The target is a eukaryotic non-specific serine/threonine protein kinase, possibly a single domain of it.

Target sequence: MDVRHYIYQVLVALEYAHQHGIMHRDVKPNNICIDHQKRTLKLIDWGLAEFYHPSTMYNARVASRYFKGPELLVELSTYDYRLDMWSLGCMLAGIIFMREPFFRGKDNNDQLVRIARVLGTDGLYAYLSKYNLTLNAALQEAVGRHTRKPWTMFITPACAPLCPPEALEFLDLLLRYDHTERIQAREAMKHRYFDPVRPKEE

Starting minibinder, 83 residues: GKEQQERNAKEFLRLMRKRVKARRRLNRRLRRMFRIYKAAGAKIEDLDDVPKTPENLRLLKIIKDASDKIDDIVQAAIKVAMQ

All structures and effects on binding described here come from computation, not from measurement.

## Mutant 1: D71A

From what the model says, D71A likely enhances binding, and this mutant becomes the incumbent, the design that further substitutions are made on and compared with. In the binder's second helix, D71 lies against target K42 and I44 and hydrogen bonds to target W46. Alanine gives up that bond but still touches K42 and I44, and nearby binder S67 now also rests against W46.

A plausible reading is that this spot is too enclosed for a carboxylate. Stripping water from a charged group is costly, and a hydrogen bond does not always repay it.

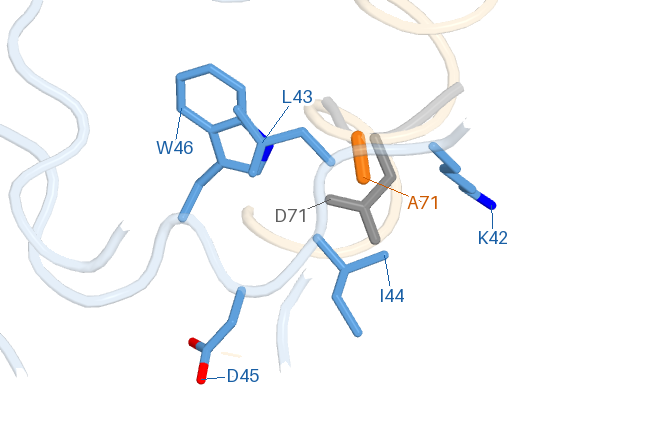
D71A beside target K42, L43, I44, D45 and W46, with the old side chain in gray, the new one in orange and target residues in blue. Each close-up shows one of several predicted models, with close polar atoms joined by dashes; some don't hold up in repeat predictions, and the text doesn't count them.

## Mutant 2: Q75E

When binding is modelled for Q75E, it neither helps nor hurts, so the incumbent keeps glutamine. Q75, on the second helix, leans on target K42 and hydrogen bonds to the backbone of target L41. Glutamate retains the K42 contact and loses the bond, which suggests the bond is dispensable here. Placing an acid beside a lysine looks attractive, but no salt bridge appears.

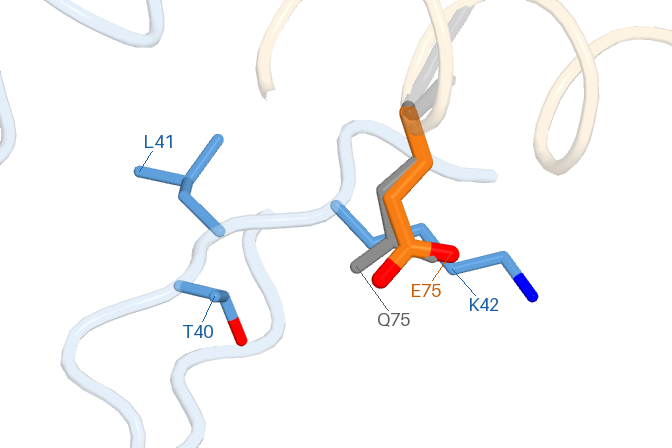
Q75E with target T40, L41 and K42.

## Mutant 3: N8D

The calculations indicate that N8D is neutral toward complex formation, and the incumbent is unchanged. Position 8, in the binder's first helix, only grazes target Y16 as either asparagine or aspartate, so it probably has little direct influence. Further along that helix, binder R23 picks up a hydrogen bond to the backbone of target G47, with no evident net benefit.

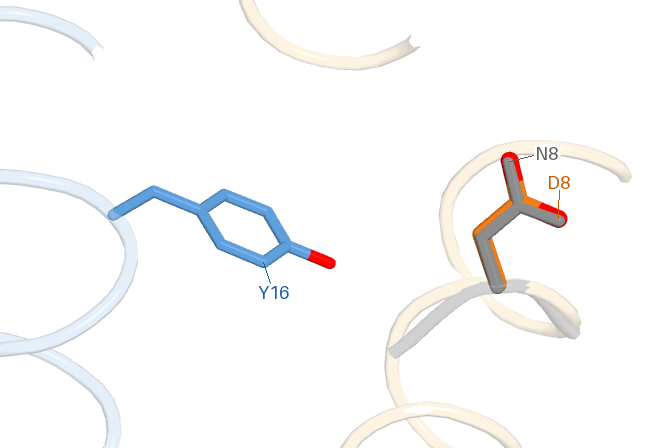
N8D next to target Y16.

## Mutant 4: F12A

The F12A mutant is predicted to engage the target less strongly than the incumbent does, and it is dropped. F12 reaches from the first helix into a patch formed by target Y16, A17, H20 and I22. Alanine makes no lasting contact there, and neighboring binder L13 also loses touch with H20.

Binder M16 gains a contact with target E50, and binder I73 with target Y16, but these apparently cannot replace a large nonpolar side chain covering the patch.

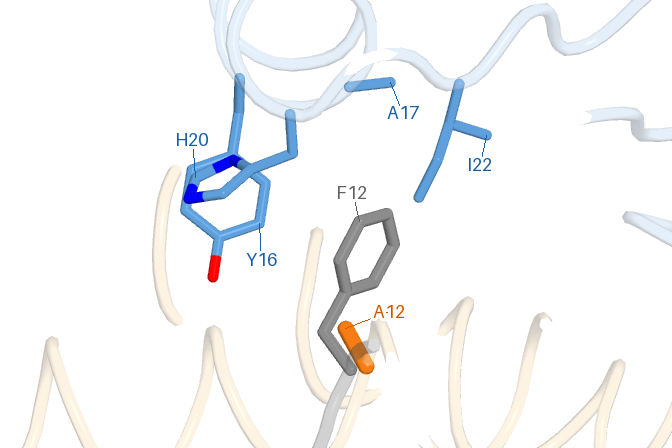
F12A among target Y16, A17, H20 and I22.

## Mutant 5: M16A

For M16A, the computed result is a loss in affinity, so methionine stays. One helical turn from binder F12, M16 spans target I22, A49 and F51. Alanine still touches I22 and F51 but no longer reaches A49, while binder I73 again gains contact with target Y16. Methionine's long, flexible side chain probably fills this hydrophobic space in a way that a methyl group cannot.

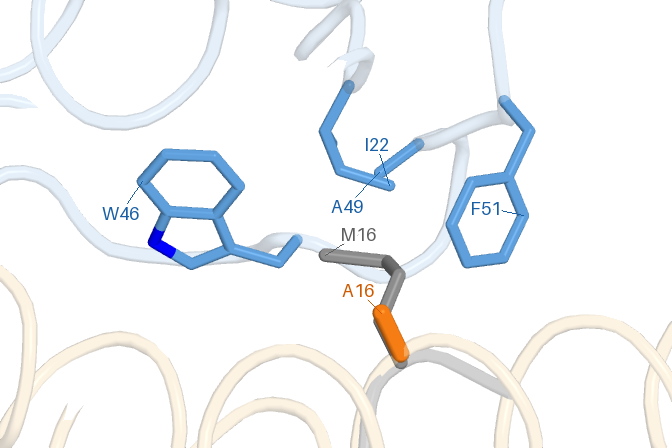
M16A with target I22, W46, A49 and F51.

## Mutant 6: R24G and A71I

According to the model, R24G with A71I likely diminishes binding severely, and neither is kept. In the incumbent, R24 on the first helix forms a salt bridge with target E50, and A71 sits against target K42 and I44. The mutant cannot be placed reliably on the target, so there are no new contacts to read.

Either substitution could be responsible. Glycine removes the salt bridge and tends to destabilize a helix, while the branched isoleucine may be too bulky for the space that alanine occupies.

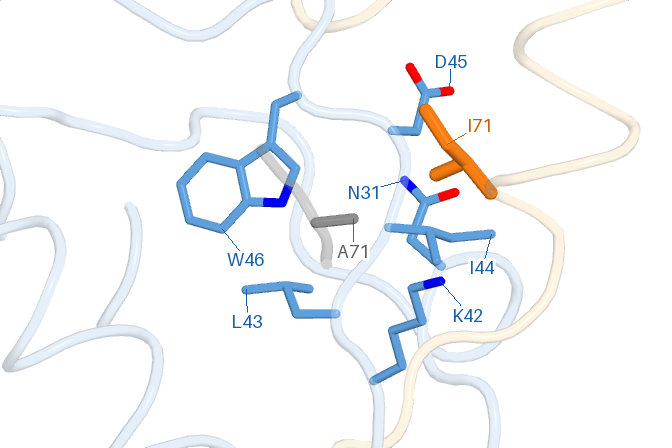
A71I, with the mutant laid onto the earlier design's pose, near target N31, K42, L43, I44, D45 and W46.

## Mutant 7: N8D and R19L

Evaluated together, N8D and R19L help predicted binding, and both join D71A in the new incumbent. Binder position 8 still only brushes target Y16. R19, on the first helix, hydrogen bonds to the backbone of target W46, G47 and A49, whereas leucine simply rests on G47. Binder R23, a turn away, now bonds to the backbone of G47 and A49 and lies against target L48.

It looks as though one arginine takes over this target loop from the other, with leucine adding nonpolar cover. Since N8D alone is neutral, R19L is the likelier contributor, but it is never tried alone and the two may cooperate.

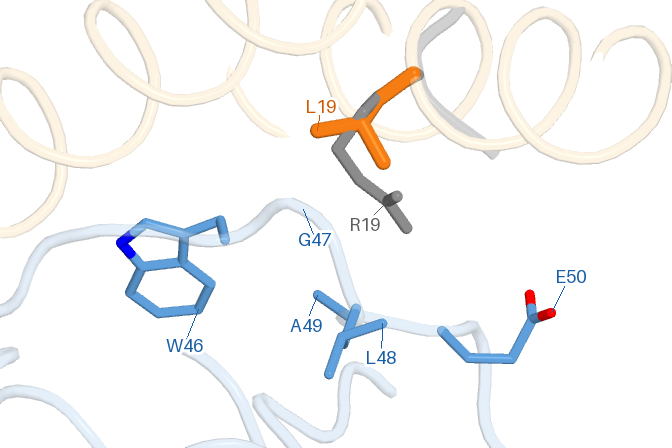
R19L beside target W46, G47, L48, A49 and E50.

## Mutant 8: R17Q and Q83R

The calculations have R17Q with Q83R strongly disfavoring complex formation, so the incumbent stands. R17 on the first helix lies against target F51, and Q83 at the binder's C-terminus just skims target P199. Neither replacement holds a stable contact. Binder R23 also leaves target L48, and binder Q75 loses its bond to the target L41 backbone.

Arginine's long chain and flat guanidinium group suit an aromatic ring, so losing the F51 contact is a reasonable suspect. This pair alone cannot separate that from an effect of Q83R.

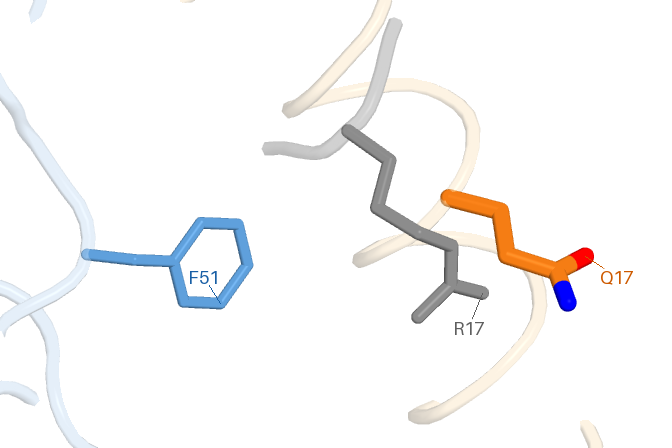
R17Q next to target F51.

## Mutant 9: L19Y and D72E

With L19Y and D72E, the binder is expected to hold the target less strongly than the incumbent, and both are discarded. Tyrosine keeps leucine's contact with target G47 and adds a hydrogen bond to its backbone. On the second helix, E72 preserves the salt bridge that D72 makes with target K42. The only contact lost is between binder V20 and target E50.

The contacts do not explain the result well. The larger ring may shift the first helix, or the more flexible glutamate may make a less favorable bridge.

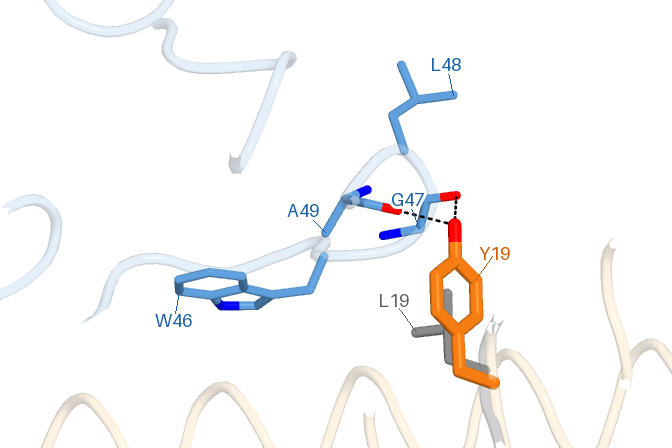
L19Y with target W46, G47, L48 and A49.

## Mutant 10: I70E

Modelled against the target, I70E shows a large loss in affinity and is rejected. I70 on the second helix presses against target W46, and with glutamate there the model finds no dependable binding arrangement. The likely cause is a charge placed where a hydrocarbon side chain covered the tryptophan. Binder S67 and V74 also touch W46, so the substitution falls in the middle of a shared contact surface.

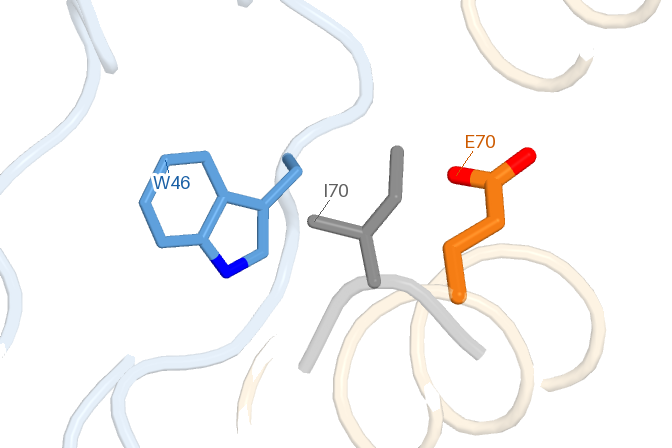
I70E beside target W46.

## Mutant 11: A9L and A81T

Going by the model, A9L with A81T likely has no effect on binding, and the incumbent keeps both alanines. L9 on the first helix meets target H20, and T81 on the second meets target V12, just as the alanines do. Binder F12 and L13, however, both lose contact with H20. The extra bulk seems to redistribute contacts around the histidine without reaching anything new.

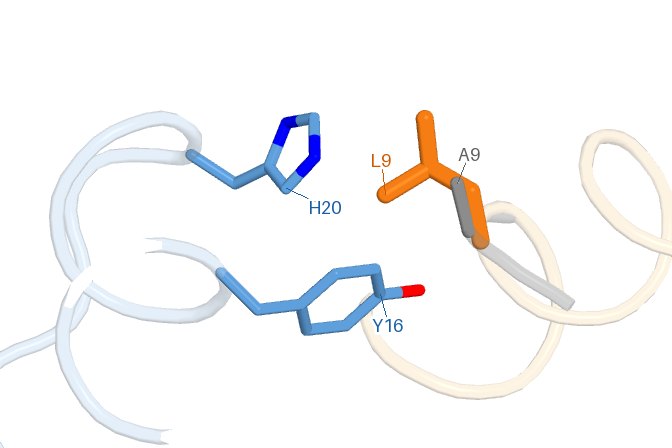
A9L with target Y16 and H20.

## Mutant 12: D8N and A71L

In the binding prediction, D8N with A71L hurts badly, and the mutant is set aside. In the incumbent, D8 hardly touches target Y16, while A71 is tucked against target K42 and I44. The mutant yields no trustworthy complex to compare.

Asparagine and aspartate are interchangeable at binder position 8 in mutant 3, albeit with R19 present, so suspicion falls mainly on A71L. Mutant 6 also enlarges position 71 and fares similarly, which suggests a size limit, although each case includes a second substitution.

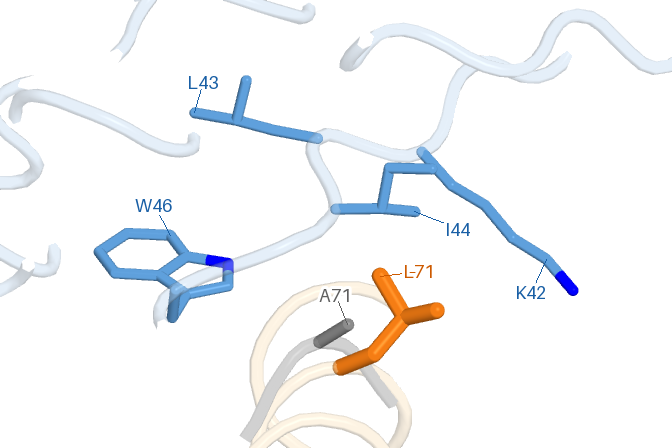
A71L near target K42, L43, I44 and W46.

## Mutant 13: F12L

By calculation, F12L is neutral toward forming the complex, so phenylalanine remains. Leucine still reaches target Y16, H20 and I22, though it misses A17, and binder L13 slips off H20. Set beside F12A, this implies that the patch needs a sizeable hydrophobic side chain but does not require an aromatic ring.

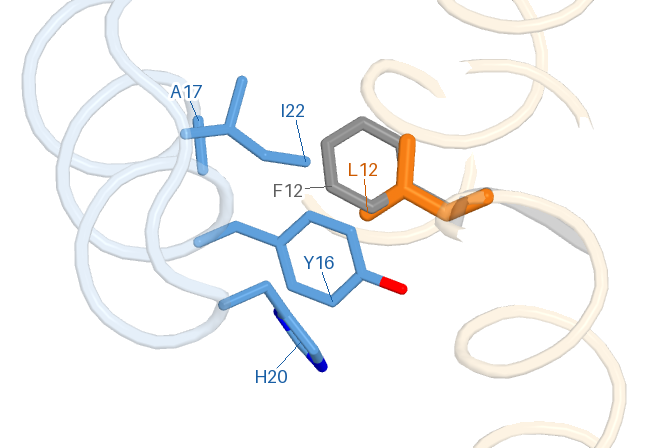
F12L among target Y16, A17, H20 and I22.

## Mutant 14: A71S

The A71S mutant is predicted to engage the target about as strongly as the incumbent, which keeps its alanine. Serine holds the same contacts with target K42 and I44 and adds hydrogen bonds to target W46 and the L43 backbone. Those bonds may only offset the cost of taking the hydroxyl out of water.

The results at binder position 71 fit a preference for small, uncharged residues. Alanine and serine do equally well, aspartate does less well, and the mutants carrying isoleucine or leucine do far worse.

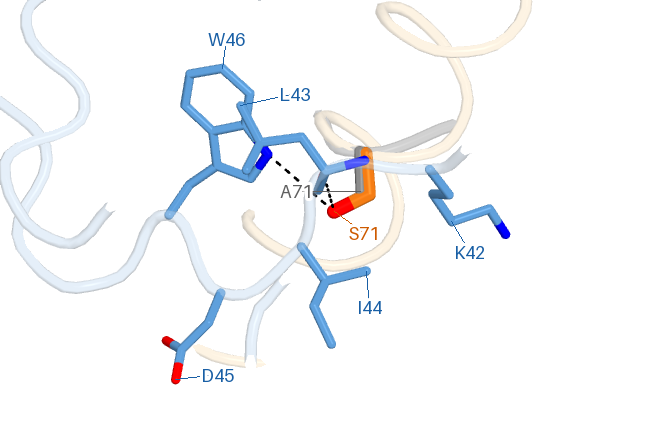
A71S with target K42, L43, I44, D45 and W46.

## Mutant 15: R23M and I78R

For R23M with I78R, the prediction is a steep loss in affinity, and neither is adopted. Despite lying near the like-charged target R25, binder R23 forms a salt bridge with target E50, bonds to the G47 and A49 backbone and touches L48. Methionine can make none of those polar links and only contacts G47.

On the second helix, I78 nestles against target Q9, V12 and A13. Arginine keeps Q9 and V12 and hydrogen bonds to Q9, but loses A13. Binder A81 also comes off V12, while binder M16 gains contact with target W46. A polar site receives a nonpolar residue and a largely nonpolar site receives a charge, so either mismatch, or both, could account for the result.

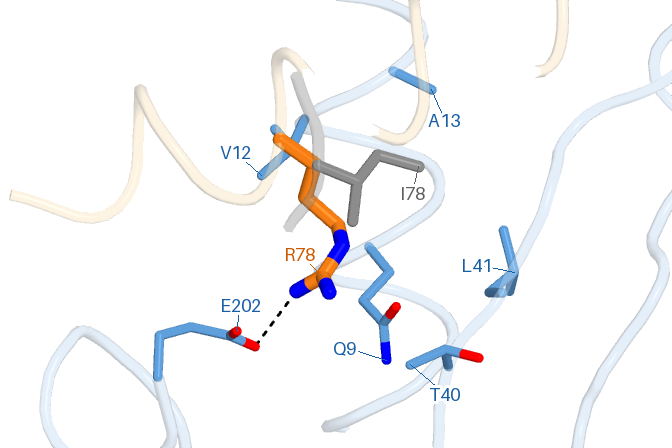
I78R with target Q9, V12, A13, T40, L41 and E202.

## The resulting design

The best design overall is mutant 7, which carries N8D, R19L and D71A. It is predicted to bind far better than the starting design, and its interface is modelled with confidence.

Final sequence: GKEQQERDAKEFLRLMRKLVKARRRLNRRLRRMFRIYKAAGAKIEDLDDVPKTPENLRLLKIIKDASDKIADIVQAAIKVAMQ

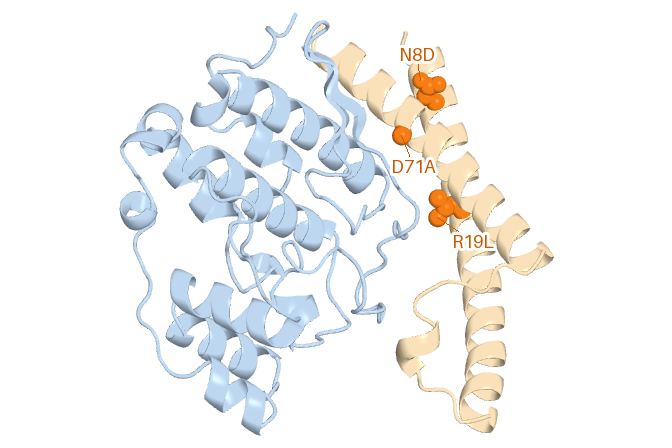
The whole final complex, with the target in pale blue, the binder in pale orange and side chains that differ from the start as orange spheres.

## What this target wants from a binder

On the binder's first helix, the predictions favor substantial hydrophobic side chains: phenylalanine or leucine at 12 for target Y16, H20 and I22, and methionine at 16 for target I22, A49 and F51. The target loop from G47 to E50 appears best served by leucine at 19 with arginine at 23 bonding to its backbone. Binder R17 against target F51 and binder R24 paired with target E50 look worth keeping, though the evidence for 17, 19, 23 and 24 comes entirely from double substitutions.

On the second helix, the predictions favor a hydrophobic residue at 70 against target W46, a small uncharged one at 71 beside target K42 and I44, and probably a nonpolar one at 78 against target V12 and A13. Binder positions 8, 9, 75 and 81 seem more forgiving, and extra hydrogen bonds alone are no sign of better predicted binding. The changes to avoid are alanine at 12 or 16, an acid at 70 or 71 and, most likely, anything bulky at 71.